Refining a minibinder against arsenate-mycothiol transferase ArsC2

The target was arsenate-mycothiol transferase ArsC2: MKTVLFVCVGNSARSQMAEALFNKHAPPGWQAESAGTKPAESVSKKAVLAMKEIGIDLTDTVPKKLTTQMLSESSHVISMGCGVEVCPANIYQNIVDWELDDPVNLDMETVRKIRSAIETKVKELIQELTG

The starting binder was: SSALRRKFVSAIRRARTEAEKKQVLIIFIDESQIIIDERREELGEGGEEEIEELKREFRRMFEELLRLAQ

The predicted pose of the binder on its target:
Amino acid sequence: MKTVLFVCVGNSARSQMAEALFNKHAPPGWQAESAGTKPAESVSKKAVLAMKEIGIDLTDTVPKKLTTQMLSESSHVISMGCGVEVCPANIYQNIVDWELDDPVNLDMETVRKIRSAIETKVKELIQELTG
Amino acid sequence: SSALRRKFVSAIRRARTEAEKKQVLIIFIDESQIIIDERREELGEGGEEEIEELKREFRRMFEELLRLAQ
């Protein structure tokens, strides 16, 4: 079983949506997990609503803290931060940054656009993993 | 700032495993974004050049951390 680890600050929106979307489309032998560097107390209500619109239920999901064990056990790590313009393809070894906007405090239309951008990147990633 | 730089240089030098190095780098990315967002809120409209200078400073720090991680 190979794991893709999605990381954002809160693990309340971007990385939760990425984890769920990856697992929806994952090929055999692949799974996703997610974590935050400063996890929020709960998943964003707007992220829960946006994912529910496409049939994915996040209501029982709890943000969790990034650990070195998660990093050591993951074959791929996707950072979802923005604002630091660093080398985009290979930050360090198996870490890639997607530089997605934080949907916290944004309206539902914008949250849906971020959800769609994540799904596109997830499908591209899966094609790279299996092609 | 020089205090932020010293914190992360010290952390990356103390890291014993590749996973620990990765964690330091990811935390730096997240903390630098938080600082940029807070500064943008403080400056409001008209502060974009200062924000771009801050981004360039963090990029240089990140490149230093990458060199030390290798």

All structures and mutation effects described here were predicted by computation, not measured.

Predicted binding strength for the first candidate, E18K+A69I, seemed far lower than for the starting design, which remained the incumbent. Binder E18 had hydrogen-bonded to target Y92 and Q93, while binder A69 had rested against Y92 and bonded to it through the backbone. The variant could not be placed reliably, so either mutation might have been responsible.

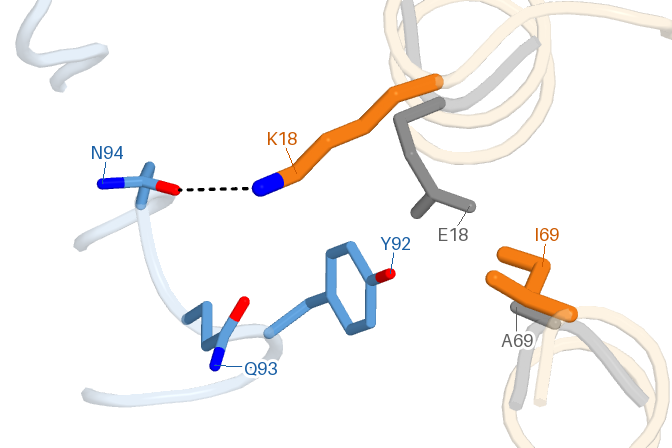
E18K+A69I near target Y92, Q93 and N94, with old side chains in gray, new ones in orange and target residues in blue. Throughout, dashed lines are the polar contacts of just the one model drawn; only those that persist from model to model count as bonds in the text.

The computed verdict on L25M+S32N was reduced binding. Binder M25 lay against target Y92 as the leucine had, and position 32 stayed peripheral. Elsewhere, binder E31 gained a salt bridge to target K38, but binder F62 left target I91 and binder A69 lost its backbone hydrogen bond to target Y92. Those losses may have outweighed the gains.

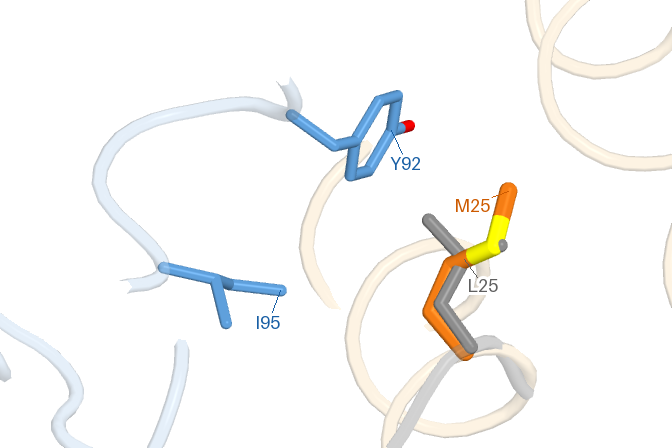
L25M beside target Y92 and I95.

In the modelled complex, Q23A+I36L+E52D was a strongly affinity-reducing change. Binder Q23 had hydrogen-bonded to the backbone of target L66 and packed against target T68 and L71, which alanine scarcely reached. Binder K22 also lost its hydrogen bond to target N94. New packing of binder L36 against target V84, and removal of an acid from beside target E85, apparently could not compensate.

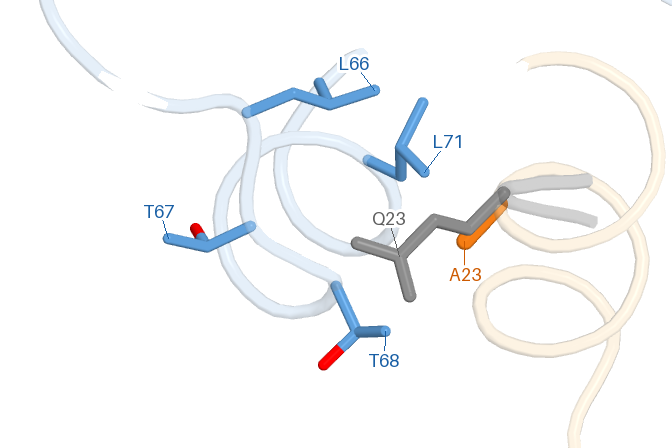
Q23A with target L66, T68 and L71.

Introducing E18K+K55G+Q70F gave much looser predicted binding, with no dependable arrangement of the complex. Binder K55 and Q70 had only grazed the target. That cast suspicion on the charge reversal at binder E18, shared with the first candidate, although it was not tested alone.

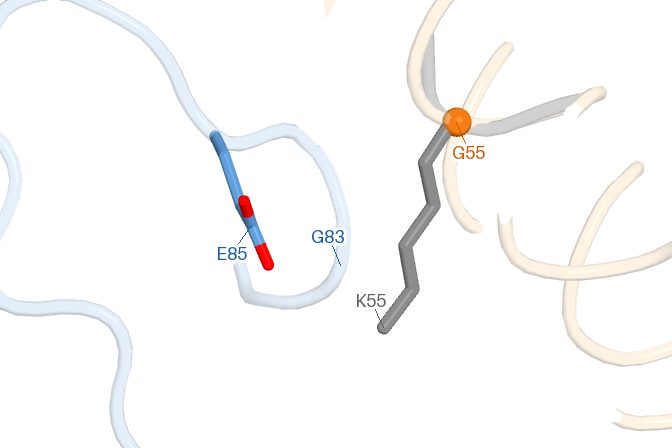
K55G laid onto the incumbent's pose, near target G83 and E85.

Binding-wise, D30T+E52Y+F62A was predicted to be severely impaired. Binder D30 had touched target V9 and hydrogen-bonded to target T37, but the binder now sat differently, with its T30 against target L66 and L71. Alanine at binder position 62 also removed the ring that had covered target V86 and I91, so a polar anchor and a hydrophobic support disappeared together.

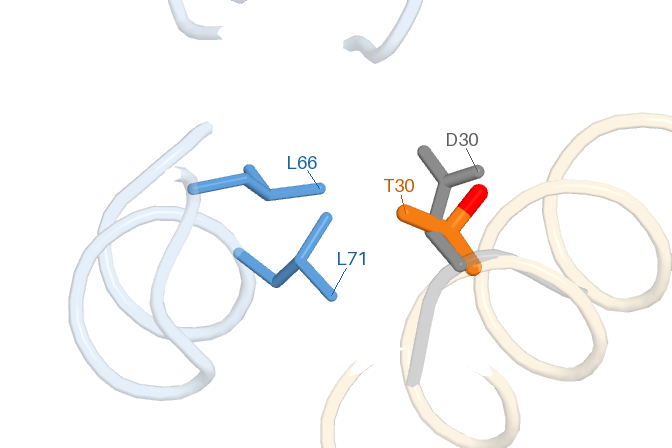
D30T near target L66 and L71, with the old binder laid onto the new pose.

The I29M+D30G+F62M candidate showed far poorer computed binding. Binder position 29 moved from target I91 to V84, while binder M62 still reached I91. Glycine left binder position 30 with no side chain to bond to target T37, and it also tends to destabilize helices. Farther along the interface, binder E18 and K22 lost hydrogen bonds to target Q93 and N94, suggesting a widespread disturbance.

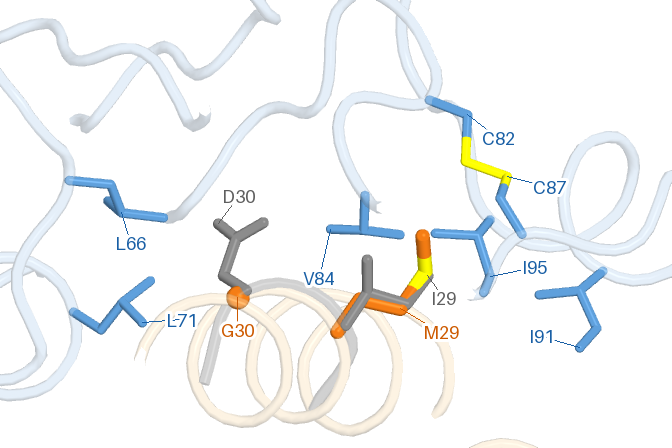
I29M+D30G near target L66, L71, V84 and I91, with the old binder laid onto the new pose.

Modelled binding strength for A19T+K22N seemed far lower than for the incumbent, and no convincing complex emerged. Binder A19 had fitted against target T68 and S72. Binder K22 had stretched along target Y92, Q93 and I95 and hydrogen-bonded to N94. Branched threonine may have crowded the first site, and asparagine may have been too short for the second.

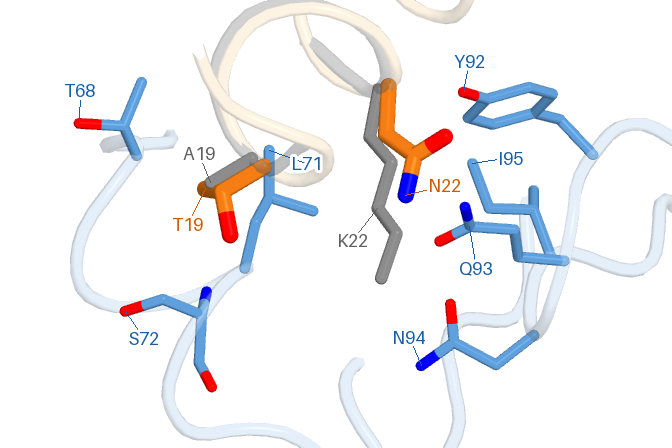
A19T+K22N laid onto the incumbent's pose, near target T68, S72 and Y92 to I95.

The predicted verdict on E18V+A19T was greatly reduced binding. A valine side chain could not make the hydrogen bonds of binder E18 to target Y92 and Q93, and threonine again added bulk where alanine had met target T68 and S72. Without a trustworthy structure, both explanations remained tentative.

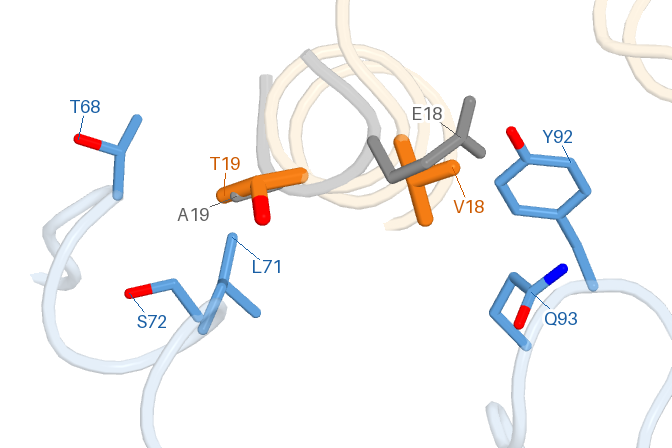
E18V+A19T with target T68, S72, Y92 and Q93.

For the modelled complex, Q23L+I29M was a strongly affinity-enhancing change, and it became the incumbent. Binder L23 traded glutamine's hydrogen bond for packing against target L66 while keeping T68 and L71. Binder M29 retained target I91 and added C82, and binder I26 now reached target L71. A patch lined with leucines plausibly suited a nonpolar partner, which costs less to strip of water than an amide. Neither mutation could take sole credit, and I29M had already appeared in a losing combination.

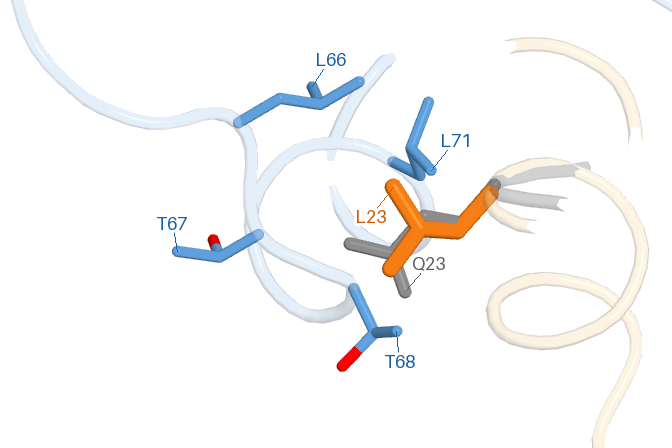
Q23L with target L66, T68 and L71.

Introducing I26L+I36V+R40K left predicted binding about steady, so the incumbent stayed. Binder L26 covered target L66, L71 and I95 just as isoleucine had, suggesting that this hydrophobic patch accepted either shape. Binder V36 and K40 only skimmed the target.

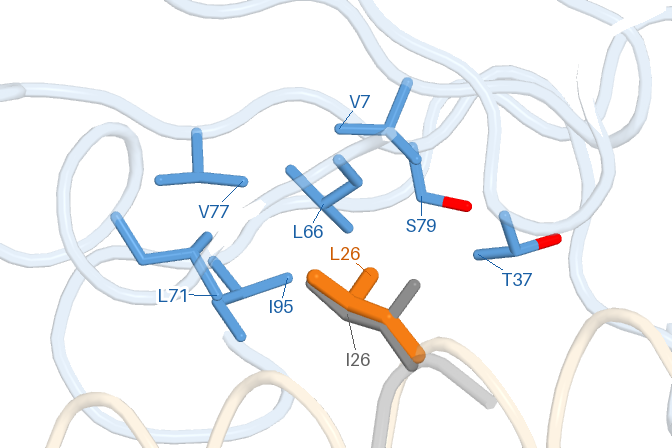
I26L among target L66, L71, V77 and I95.

In terms of expected binding, E18N+F62L was impaired. Binder N18 kept the hydrogen bond to target Y92 but lost the one to Q93. Binder L62 only brushed target I91, where phenylalanine had packed. Both substitutes were smaller than the originals, so lost reach was a plausible cause.

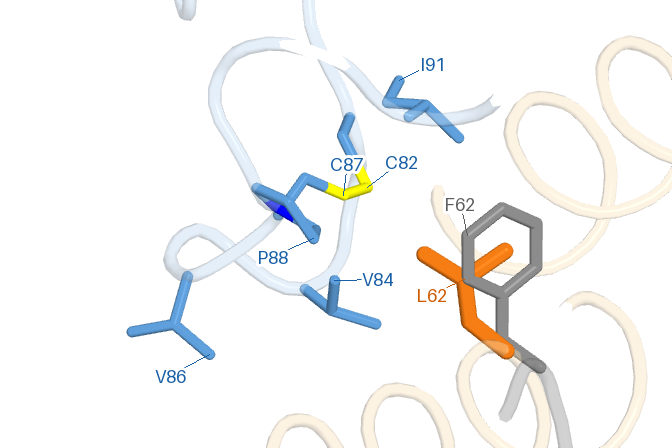
F62L near target V84, C87 and I91.

The K22R+L23Y+L66A candidate showed much poorer predicted binding. Binder R22 kept the positive charge but lost lysine's hydrogen bonds to target Q93 and N94, a reminder that equal charge does not ensure equal geometry. Binder Y23 met the same target residues as leucine had. Binder A66 hardly reached target Y92, which also lost its bond to the backbone of binder A69.

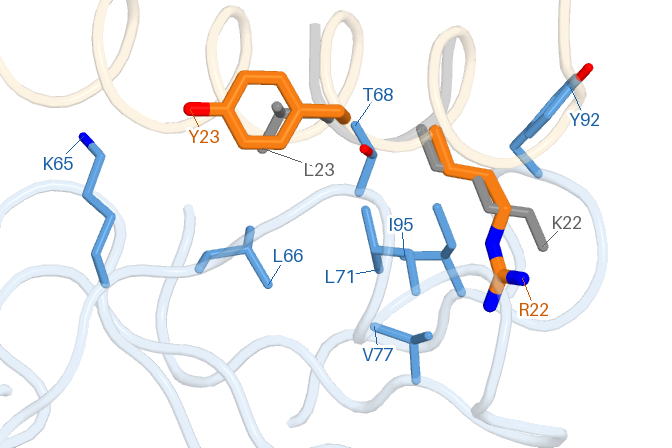
K22R+L23Y with target L66, T68, L71, Y92 and I95.

Computed binding strength for L23Q+M29I+D30T seemed far below the incumbent's. This candidate undid both accepted mutations, yet the original contacts did not return: binder Q23 and T30 had no stable partners, and binder I29 met target C87. Since it differed from the starting design only by D30T, threonine appeared to disrupt how the helix sat on the target.

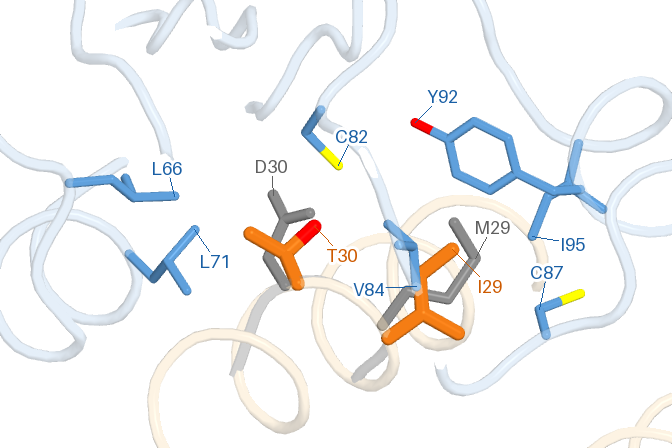
M29I+D30T near target L66, L71, C82 and C87, with the old binder laid onto the new pose.

The modelled verdict on L25F+M29R+E52Y was reduced binding. Binder R29 formed a salt bridge with target D97 but gave up methionine's packing against target I91. Binder F25 stayed on target Y92, although binder A69 lost its backbone bond there. Charged groups are costly to take out of water, so the new ion pair may not have repaid what was lost.

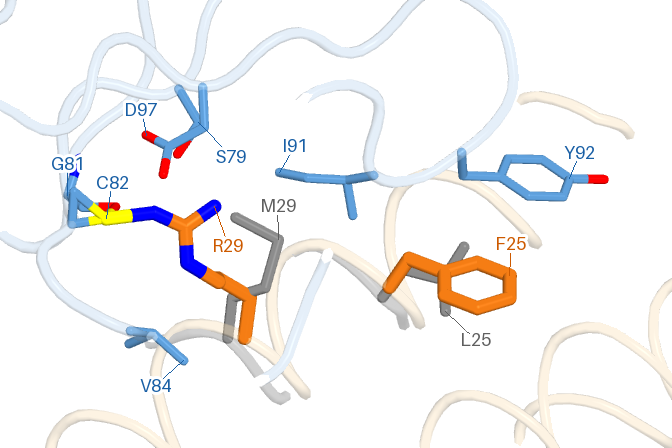
L25F+M29R with target C82, I91, Y92 and D97.

In the predicted complex, I26L+I27N+D30S was an affinity-enhancing change, and all three mutations joined Q23L+I29M in the incumbent. Binder L26 kept the same hydrophobic partners, while binder N27 largely withdrew from target T37. Binder S30 let go of target V9 but preserved the hydrogen bond to T37, which neither threonine nor glycine had done. Keeping that bond without burying a charge may have helped, though the serine was never tested alone.

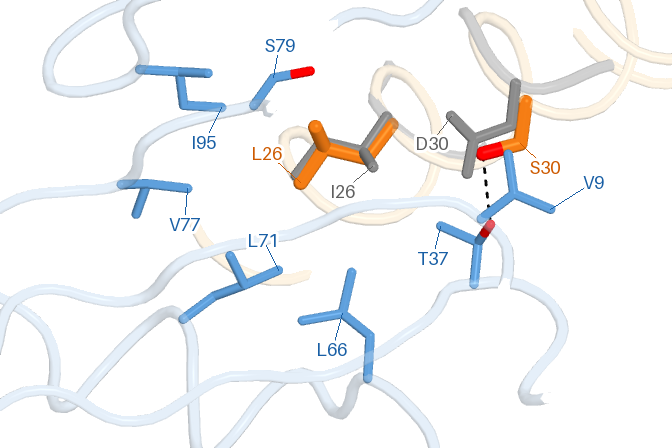
I26L+D30S with target V9, T37, L66, L71 and I95.

Introducing A19T+K22S+R59W led to much looser computed binding. Binder W59 gained packing against target V84, V86 and P88, but binder S22 lost the hydrogen bond to target N94 and most of lysine's packing. Binder T19 shifted from target T68 toward L71. Extra hydrophobic contact in one area apparently could not replace what was lost in another.

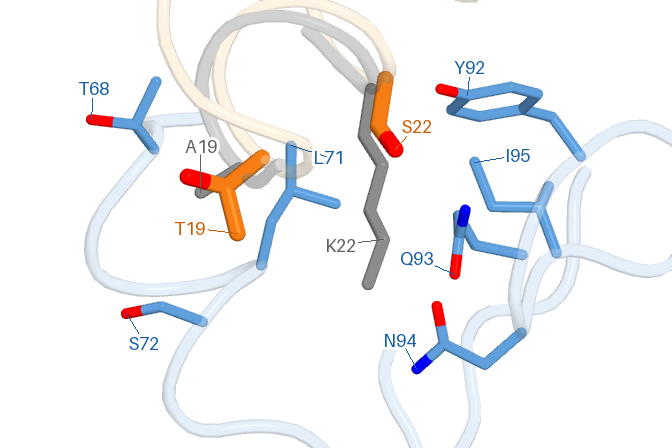
A19T+K22S near target T68, L71, S72 and Y92 to I95.

Binding-wise, A19L+E31N+L66Y was predicted to be badly impaired, and its position on the target was uncertain. Binder E31 had made only glancing contact with target K38. Crowding seemed a likelier cause, since larger side chains replaced binder A19, against target T68 and S72, and binder L66, against target Y92.

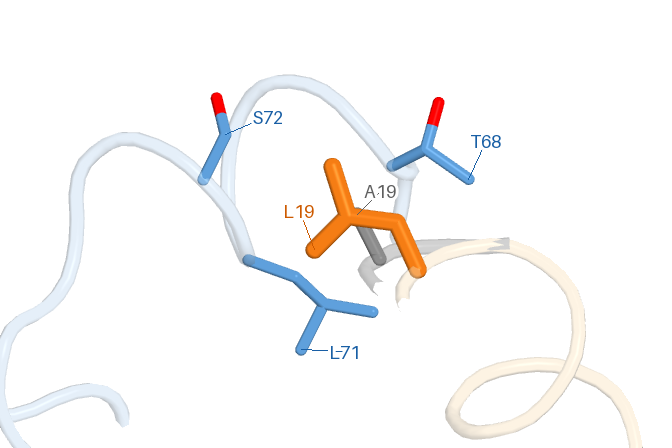
A19L beside target T68, L71 and S72.

The S32V+E52R candidate showed essentially unchanged predicted binding and was not kept. Binder V32 settled against target G83, while binder R52 came just within reach of target E85 without forming a salt bridge. Elsewhere, binder F62 lost target P88 and binder D37 approached the like-charged target D102, so small gains and losses may have cancelled.

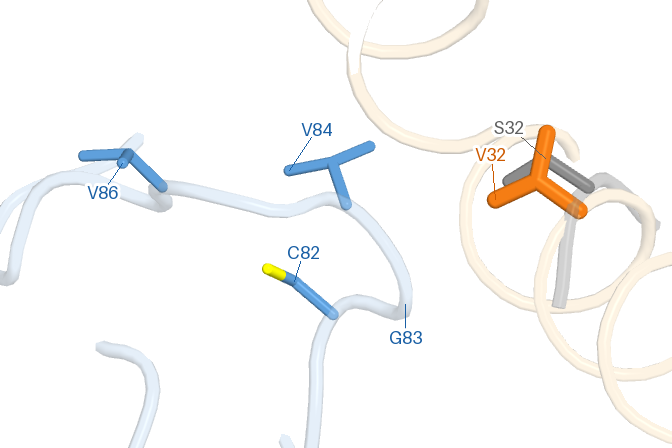
S32V near target C82, G83, V84 and V86.

Expected binding strength for D37K+Q70N seemed about level with the incumbent, which was retained. Binder K37 merely grazed target D102, V104 and N105, and binder N70 remained as marginal to target Y92 as glutamine had been. Both positions appeared too peripheral to matter much.

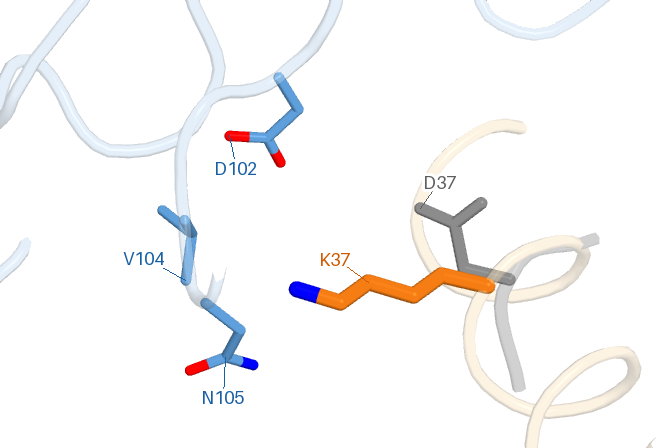
D37K near target D102, V104 and N105.

The best design overall carried Q23L+I26L+I27N+I29M+D30S and was predicted to bind far better than the start, with a confidently modelled interface: SSALRRKFVSAIRRARTEAEKKLVLLNFMSESQIIIDERREELGEGGEEEIEELKREFRRMFEELLRLAQ

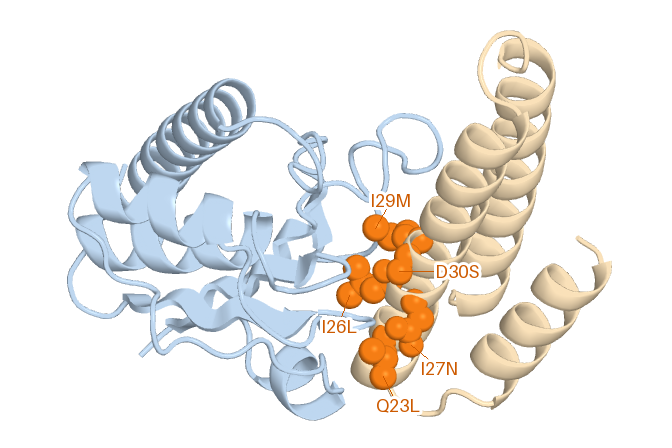
The whole final complex, with the target in pale blue, the binder in pale orange and the side chains that differ from the start as orange spheres.

Taken together, the predictions favored a nonpolar center on the binder's second helix: leucine at 23 against target L66, T68 and L71, leucine or isoleucine at 26 against target L66, L71 and I95, and methionine at 29 against target C82, C87 and I91. Around it they favored well-placed hydrogen bonds, from binder E18 to target Y92 and Q93, from binder K22 to target N94, and from binder position 30, serine in the best design, to target T37. Binder L25, L66 and A69 enclosed target Y92, and the ring of binder F62 covered target P88 and I91.

The predictions disfavored candidates that enlarged binder A19, replaced binder E18 or K22, shrank binder F62, put threonine or glycine at binder position 30, or altered the binder residues enclosing target Y92. Because mutations came in groups, these were recurring patterns more than isolated effects. Changes at the rim offered little, and the favored route was to improve the central hydrophobic fit while keeping the polar anchors in place.